Reshaping a nanobody against a type II secretory pathway protein

The starting design is a 114-residue nanobody, modelled with its three CDR loops and part of its framework against the strands of a type II secretory pathway protein from Aliiglaciecola.

Target sequence: MVKLLSASADSVIHEVYGARALHAAQSSMERNIKEAFPLTQDGSGSCDSLSTFSFASVPGLQNCLSVSSCTLTTGFVDETTQYYHFESTGICTAGKVTASRTVAVDAIVE

Starting nanobody: QVQLVETGGGLVQPGGSLRLSCTASGFEDGTPFLTWYRQAPGKQRELVAVIRSKGNLTNYTDSVRGRFTISRDNTKNMVYLQMNSLKPEDTAVYYCNVLITGSWGQGTQVTVSS

Backbone model:
Amino acid sequence: MVKLLSASADSVIHEVYGARALHAAQSSMERNIKEAFPLTQDGSGSCDSLSTFSFASVPGLQNCLSVSSCTLTTGFVDETTQYYHFESTGICTAGKVTASRTVAVDAIVE
Amino acid sequence: QVQLVETGGGLVQPGGSLRLSCTASGFEDGTPFLTWYRQAPGKQRELVAVIRSKGNLTNYTDSVRGRFTISRDNTKNMVYLQMNSLKPEDTAVYYCNVLITGSWGQGTQVTVSS
């Protein structure tokens, strides 16, 4: 009984921090895409970057951080086609439990 | 089973250099990022450097930017941290991590002292 209860508590904690890690990853993914395709229409988006963000000041995500990247490939299909690859990993740690989740988005601009 | 072995730590004078190495074994390519963390006595582990596992994109915490360089040798499953212009505040145990599990190696001690 004690072993089962202990394993259940660890599993629930890992699932909670996994959900938080996913939220951190998705939040950074949205920021990552917004920086590559800004709404201002000045044509000055940015890619070919790797960024980190601490969620220490965000309620519910205080033990979380994210690592995000944007890579741009041109000339893959033709000279004007741009292929964007976005990856974002959220990591949350509580004691000895560390949970991470990764999300990825691809975008093609012709 | 992922195993992480950090080496290259030691005692060095301020302004000196060290090169840390990390071997990750039992790991399949699944994580997009490889990292170095450090933990000073009485402090939480902090992210120091990150490298994308494919390509050459890197980033660093502000306190080490311009002094530390993370790099990778894909043919040897090795991650490195070149540390230059070391300061006493860089004293810590350094850990590499592949960000998939909660597994940590033993770390390698770096001590910067006159």
């Amino acid at each position: 009984m004690v072993k089962l209860l202990s394993a259940s508590a660890d599993s629930v904690i890992h699932e909670v921090y996994g959900a938080r890690a996913l939220h951190a990853a998705q939040s950074s993914m949205e920021r990552n895409i917004k920086e590559a395709f800004p709404l201002t229409q000045d044509g000055s988006g940015s890619c070919d970057s790797l960024s980190t963000f601490s969620f220490a000041s965000v309620p519910g995500l205080q033990n979380c951080l994210s690592v995000s990247s944007c890579t741009l490939t041109t000339g893959f299909v033709d000279e004007t086609t741009q292929y964007y690859h976005f990856e974002s990993t959220g990591i949350c740690t509580a004691g000895k439990v560390t949970a991470s989740r990764t999300v990825a988005v691809d975008a093609i601009v012709e | 089973q992922v195993q992480l072995v950090e080496t290259g730590g030691g005692l060095v004078q301020p302004g000196g250099s060290l090169r840390l190495s990390c071997t990750a074994s039992g790991f399949e390519d699944g994580t997009p990022f490889l990292t170095w963390y450090r933990q000073a006595p009485g402090k939480q582990r902090e992210l120091v450097a990150v490298i994308r596992s494919k390509g050459n994109l890197t980033n660093y915490t502000d306190s080490v930017r311009g002094r530390f360089t993370i790099s990778r040798d894909n043919t040897k499953n090795m991650v490195y941290l070149q540390m230059n212009s070391l300061k006493p505040e860089d004293t810590a145990v350094y850990y590499c991590n592949v960000l998939i599990t909660g597994s940590w190696g033993q770390g390698t001690q770096v001590t910067v002292s006159s």

Numbering is sequential along each chain, and residues belong to the nanobody unless marked as the target's. In CDR1, Pro32 rests on target Glu87 and Thr102, while Phe33 spreads across the strands. In CDR2, Arg52 forms a salt bridge with target Glu87, and Val50, Leu57 and Asn59 gather around target Leu50. Framework Leu47 lies on target Thr52 and Leu65. In CDR3, Leu99 meets target Ile91 and hydrogen-bonds through its backbone to target Ser100.

All structures and outcomes here are computed, and none has been confirmed by experiment. Each round makes its swaps in the current lead, initially the starting design, and is judged against it.

1. What does Pro32→Asp/Arg52→Leu do? Both original residues touch target Glu87, and Arg52 also hydrogen-bonds to target Ser69 and lies against target Thr71. Prediction: the variant underperforms by a wide margin in silico, with no reliable placement on the target. Removing a positive charge and adding a negative one near the glutamate may be unfavorable, although the effects cannot be separated.

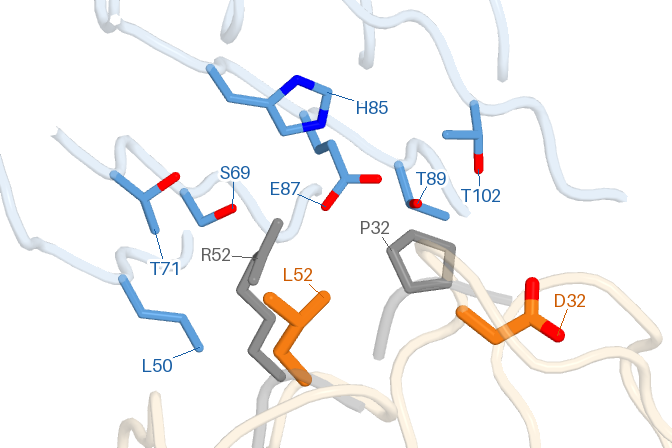
Pro32→Asp/Arg52→Leu laid onto the earlier pose near target Ser69 and Glu87, with old side chains gray, new ones orange and target residues blue. Only one of the repeated predictions is pictured each time, with dashes for its possible hydrogen bonds; the description keeps to bonds found in a majority of the models.

2. How does Pro32→Gly/Thr101→Val fare? Pro32 sits on target Glu87 and Thr102, while Thr101 in CDR3 only grazes target Thr98. Prediction: it underperforms heavily, and no convincing complex emerges. Glycine may loosen a loop that proline holds in shape, but the valine could also contribute.

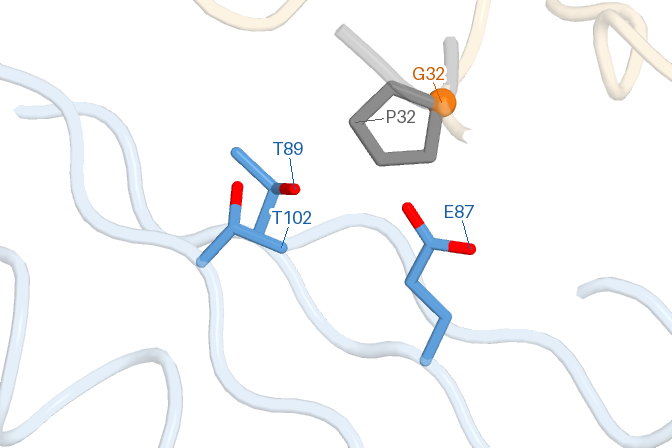
Pro32→Gly beside target Glu87, Thr89 and Thr102.

3. What follows from Leu57→Ile/Thr101→Ile? Leu57 covers target Asp48, Ser49 and Leu50, and Thr101 is at the fringe of the interface. Prediction: this pair falls far behind the lead, leaving the binding mode uncertain. Isoleucine branches closer to the backbone than leucine and is bulkier than threonine, so either site may fit it poorly.

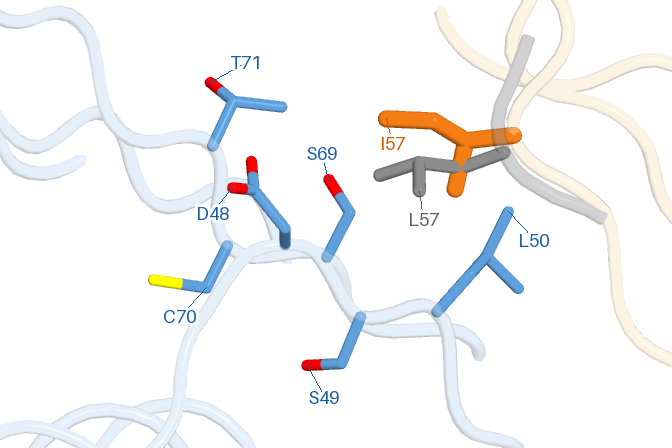
Leu57→Ile laid onto the earlier pose beside target Asp48, Ser49 and Leu50.

4. What is the effect of Phe33→Leu/Thr58→Ile? The ring of Phe33 spans target Leu50, Val67, Ser68, Ser69, Glu87 and Thr89, whereas Thr58 in CDR2 just brushes target Leu50. Prediction: the design underperforms severely and finds no dependable pose. Lost ring packing is one possibility, but the swap at 58 may matter as much.

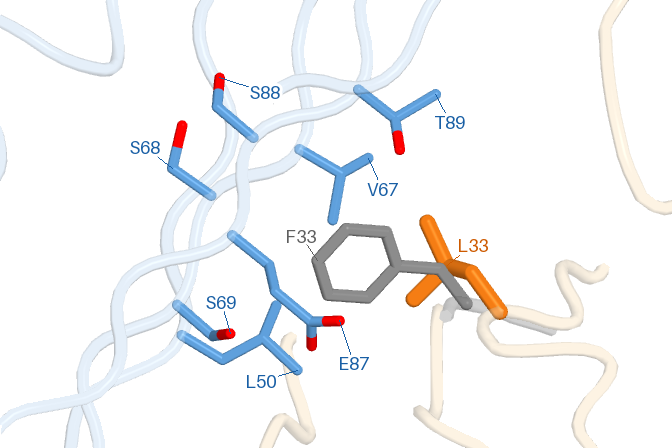
Phe33→Leu laid onto the earlier pose near target Leu50, Val67 and Thr89.

5. How does CDR3 respond to Ile100→Asp/Gly102→Glu? Ile100 and Gly102 scarcely reach target Ser100 and Thr98, respectively. Prediction: the variant outperforms in silico and becomes the current lead. Glu102 hydrogen-bonds to His14 on the target's helix and to the backbone of target Ser100, lies along target Thr98 and Ala99, and forms a salt bridge with target Arg101. Leu99 picks up target Val67, and Pro32 leaves target Glu87. An acid plausibly suits this basic, polar patch, though Asp100, still hardly in contact, may share the credit.

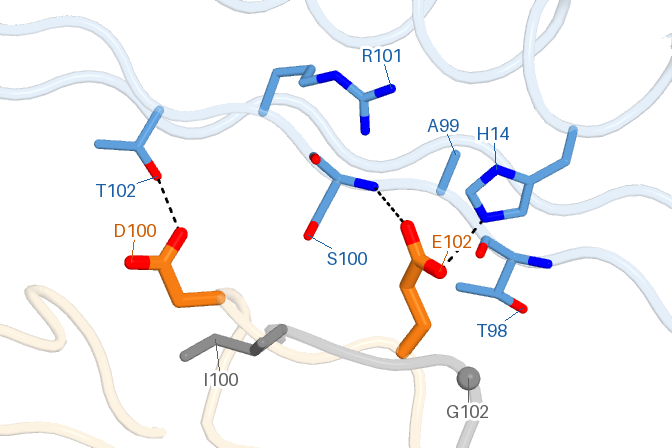
Ile100→Asp/Gly102→Glu beside target His14, Ser100 and Arg101.

6. What happens with Leu99→Tyr/Glu102→Lys? Leu99 rests on target Val67 and Ile91, and Glu102 engages target His14 and Arg101. Prediction: the pair underperforms by a long way, without a trustworthy docked structure. Lysine may be repelled by the basic patch, and tyrosine may be too large for the leucine's place.

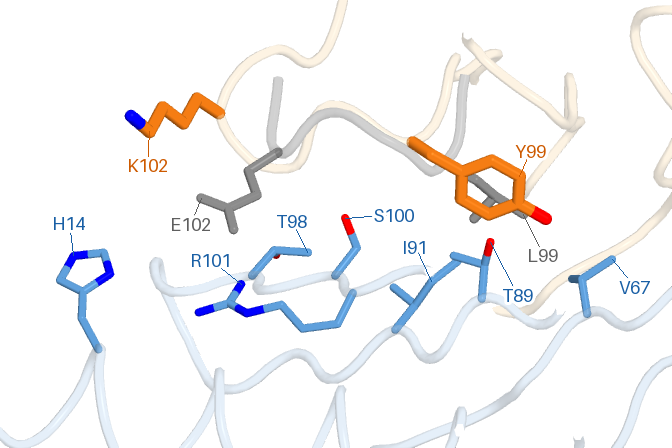
Leu99→Tyr/Glu102→Lys near target His14, Val67, Ile91 and Arg101.

7. What does Thr101→Gly do on its own? In the current lead, Thr101 makes only a glancing contact with target Ser100. Prediction: it outperforms and is carried forward. Gly101 sits lightly by target Thr98 and Ser100, and Leu99 loses target Ile91, so the contacts do not explain the gain. Glycine may let CDR3 bend more comfortably, which would also fit the poor showing of the pairs containing valine or isoleucine here.

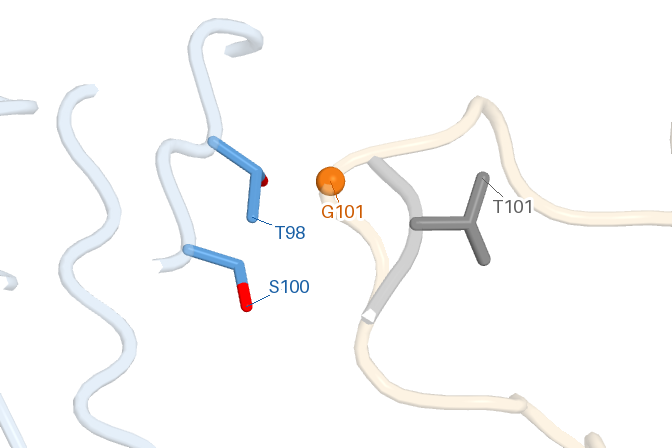
Thr101→Gly beside target Thr98 and Ser100.

8. Where does Pro32→Ser/Arg52→Ser leave the design? Pro32 touches target Thr102, and Arg52 holds target Ser69, Thr71 and Glu87. Prediction: it underperforms sharply in silico. Ser32 has no consistent partner, Ser52 merely skims target Leu50, and Phe33 loses target Ser68, Glu87 and Thr89. CDR1 seems to shift, though either swap could be responsible.

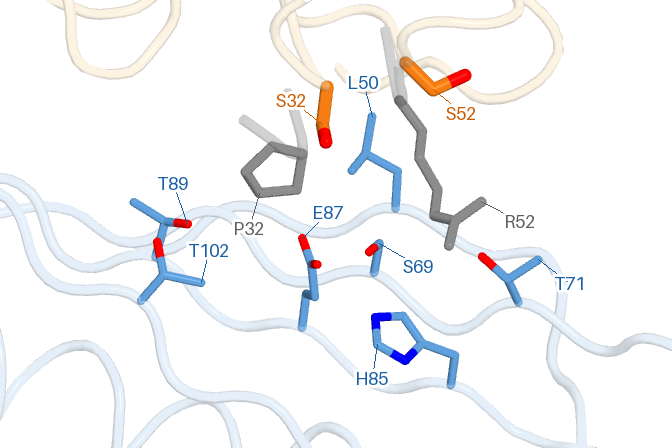
Pro32→Ser/Arg52→Ser near target Ser69, Glu87 and Thr102.

9. What about Pro32→Lys alone? The proline lies against target Thr102, close to the acidic target Glu87. Prediction: the variant ranks far below the lead. Lys32 forms a salt bridge with target Glu87, Leu99 regains target Ile91, and Glu102 adds contacts with target Thr98, but Phe33 slips off target Ser68, Ser69 and Glu87. Proline's restraint on the loop is probably worth more than the new charge pair.

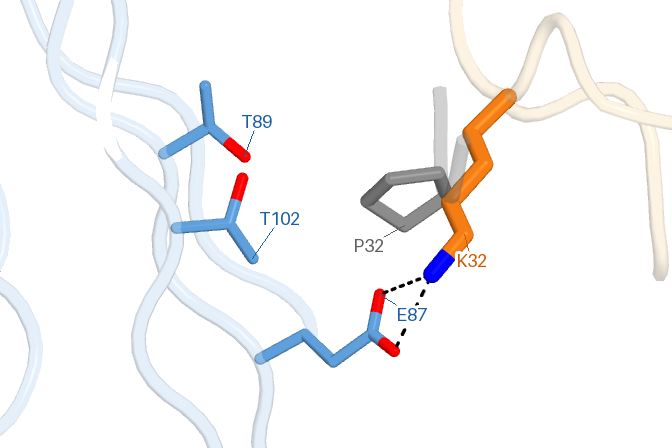
Pro32→Lys beside target Glu87, Thr89 and Thr102.

10. How does Phe33→Lys/Asp100→Thr compare? Phe33 covers a patch including target Leu50 and Val67, while Asp100 hardly touches target Ser100. Prediction: it underperforms greatly, and its position on the target is unresolved. A charged group may be costly beside those nonpolar residues, although the loss of the aspartate could also count.

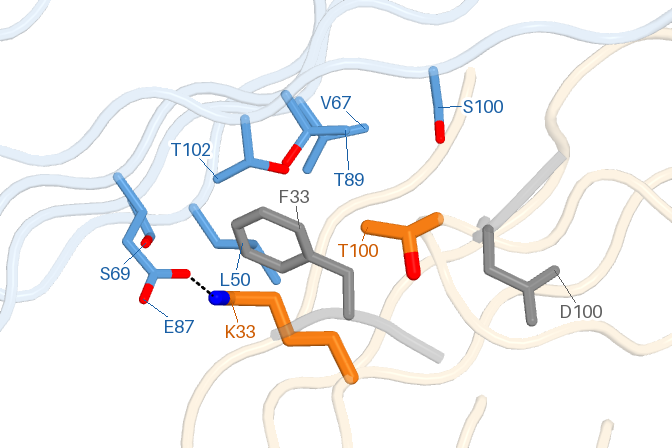
Phe33→Lys/Asp100→Thr near target Leu50, Val67 and Ser100.

11. What comes of Arg52→Lys/Asn59→Asp? Arg52 pairs with target Glu87, and Asn59 lies on target Leu50 and hydrogen-bonds to its backbone. Prediction: the variant performs about level with the lead, which stays in place. Lys52 preserves the salt bridge and the hydrogen bond to target Ser69. Asp59 trades its old hydrogen bond for bonding with target Thr52 and also touches target Ser51. These look like roughly even exchanges.

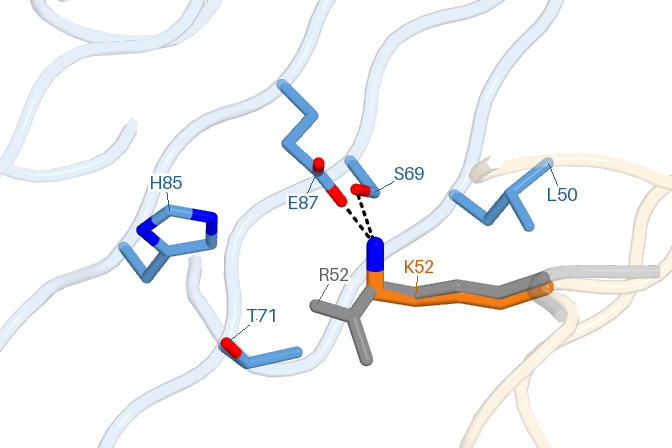
Arg52→Lys beside target Ser69, Thr71 and Glu87.

12. What does Pro32→Ser/Arg52→Ala bring? The proline contacts target Thr102, and the arginine reaches target Ser69, Thr71 and Glu87. Prediction: it underperforms drastically, yielding no credible arrangement of the chains. Alanine cannot keep the salt bridge, but round 9 suggests that losing the proline could be enough.

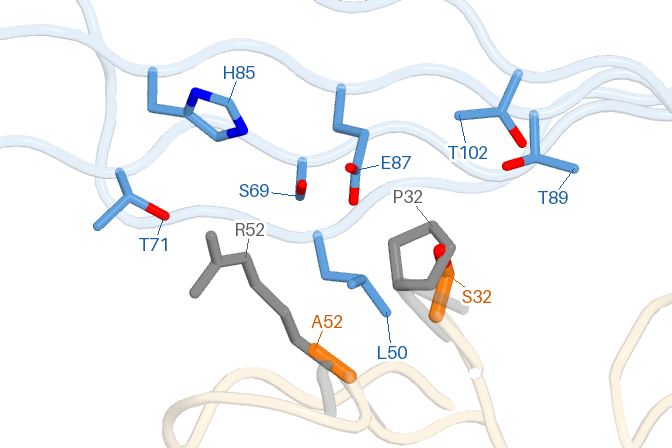
Pro32→Ser/Arg52→Ala near target Ser69, Glu87 and Thr102.

13. How does Pro32→Ser/Thr58→Ile turn out? Pro32 meets target Thr102, and Thr58 is barely within reach of target Leu50. Prediction: the design trails the lead by a large margin. Ser32 finds no lasting contact and Ile58 remains peripheral. Despite added CDR3 contacts, Phe33 loses target Ser68, Ser69 and Glu87, as in round 9. That repeat points toward the missing proline, without clearing Ile58.

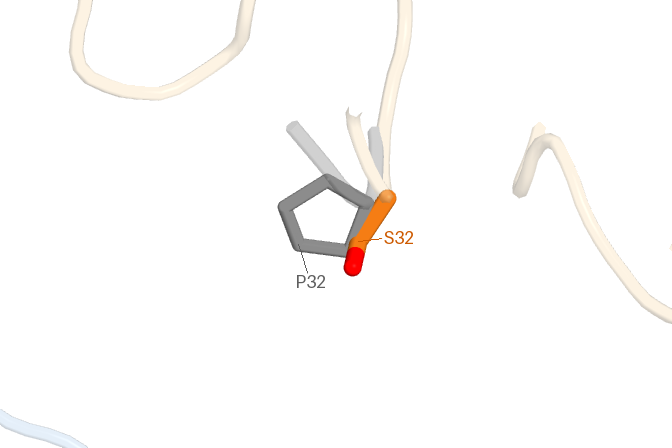
Pro32→Ser with the old binder laid onto the new pose, and no target residue close enough to draw.

14. What is the result of Pro32→His/Phe33→Tyr? These CDR1 neighbors touch target Thr102 and the patch around target Val67, respectively. Prediction: the pair underperforms in silico. His32 grazes target Glu87. Tyr33 keeps target Leu50 and Val67 and hydrogen-bonds to target Ser69, but sheds the ring's other contacts. Arg52 loses its salt bridge and Val50 leaves target Val67, while Asp100 gains a hydrogen bond to target Ser100. The rearrangement around CDR1 and CDR2 apparently costs more than the new bonds return.

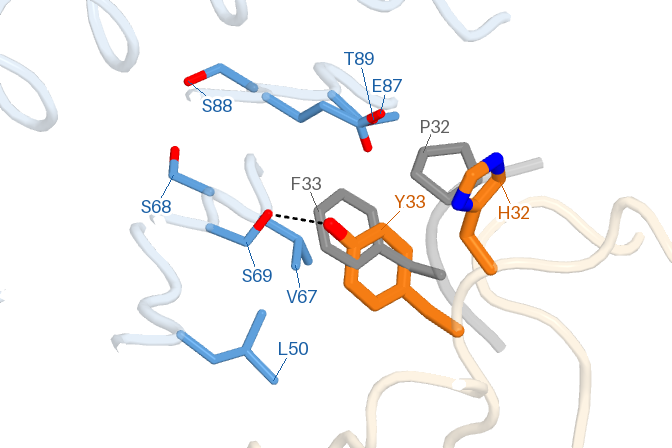
Pro32→His/Phe33→Tyr near target Val67, Ser69 and Glu87.

15. What does Phe33→Ile/Arg52→Ser do? Together, the ring and the arginine cover a stretch that includes target Val67, Ser69, Thr71 and Glu87. Prediction: the variant outperforms and takes over as the current lead. Ile33 and Ser52 only brush target Leu50. Framework Gln44 now hydrogen-bonds to target Asn63, and Glu102 packs and hydrogen-bonds against target His14. Val50 loses target Val67, Asn59 stops packing against target Leu50, and Leu99 gives up its backbone hydrogen bond. Shrinking both side chains may let the nanobody settle toward its framework and CDR3, but neither swap is tested alone.

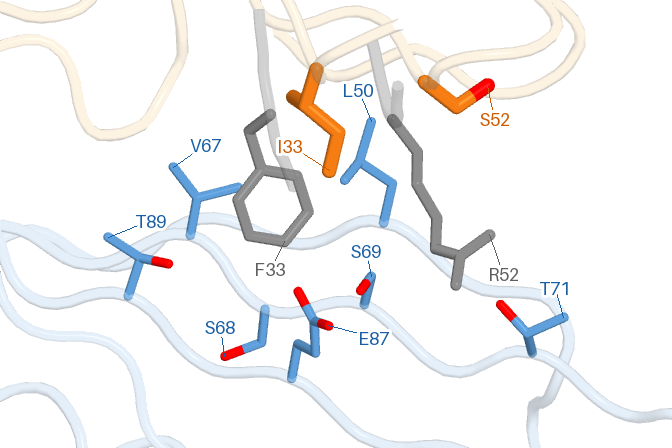
Phe33→Ile/Arg52→Ser near target Leu50, Val67, Ser69 and Glu87.

16. What happens with Ile51→Leu/Ser52→Arg? Both CDR2 residues have only faint contact with target Leu50. Prediction: it underperforms by a wide margin. Arg52 lies on target Leu50 without recovering its salt bridge, Leu51 stays marginal, and Leu99 adds target Ile91. Arginine's value may depend on neighbors such as Phe33, or Leu51 may disturb the loop's support.

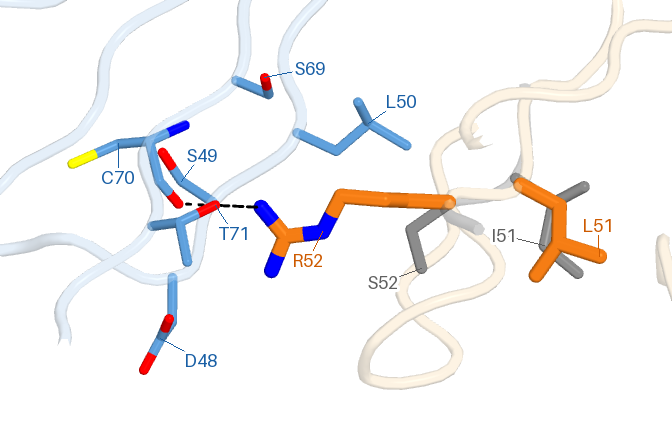
Ile51→Leu/Ser52→Arg near target Asp48, Leu50 and Ser69.

17. How does Leu57→Ser/Glu102→His fare? Leu57 covers target Asp48 through Leu50, and Glu102 hydrogen-bonds to target His14 and Ser100. Prediction: the pair underperforms heavily in silico, with no well-defined complex. Serine offers little packing surface and histidine lacks the negative charge, so separate anchors may weaken at once.

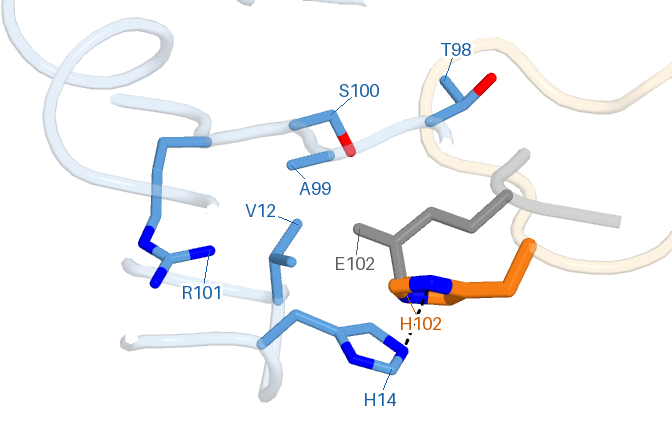
Glu102→His beside target His14, Ser100 and Arg101.

The best design overall is the one from round 15, carrying Phe33→Ile/Arg52→Ser/Ile100→Asp/Thr101→Gly/Gly102→Glu. It far outperforms the starting design in silico, and its interface is predicted with confidence.

Final nanobody: QVQLVETGGGLVQPGGSLRLSCTASGFEDGTPILTWYRQAPGKQRELVAVISSKGNLTNYTDSVRGRFTISRDNTKNMVYLQMNSLKPEDTAVYYCNVLDGESWGQGTQVTVSS

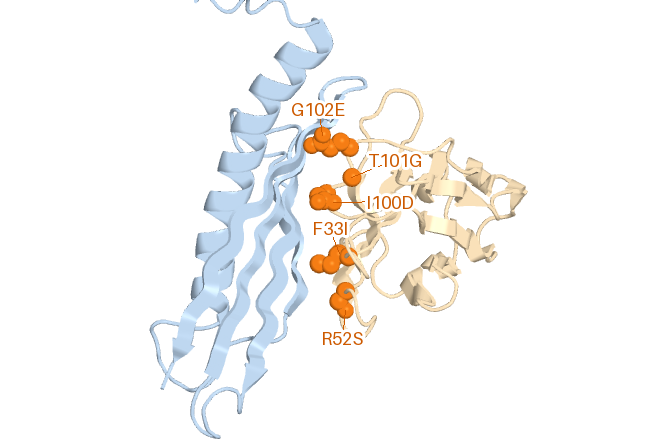
The whole final complex, with the target pale blue, the binder pale orange and side chains that differ from the start as orange spheres.

What does this target want from a binder? The predictions favor nonpolar side chains on its strands: Leu47 on target Thr52 and Leu65, Val50 and Leu57 around target Leu50, and Leu99 on target Val67 and Thr89. Hydrogen bonds surround that packing, from Gln44 to target Asn63, Asn59 to the backbone of target Leu50, the Asp100 backbone to target Ser100, and Trp104 to target Thr98. Several of these positions are never varied, so their support comes from the modelled structure alone.

In CDR3, the predictions favor glycine at 101 and glutamate at 102, which reaches target His14 and Ser100, although the salt bridge to target Arg101 is absent from the final model. They also favor the smaller Ile33 and Ser52 as a pair, so a salt bridge to target Glu87 appears dispensable.

The clearest thing to avoid is replacing Pro32, since every variant without it underperforms. With less certainty, because these swaps come in pairs, the predictions also disfavor replacing Leu57, lysine at 33, tyrosine at 99, valine or isoleucine at 101, and lysine or histidine at 102.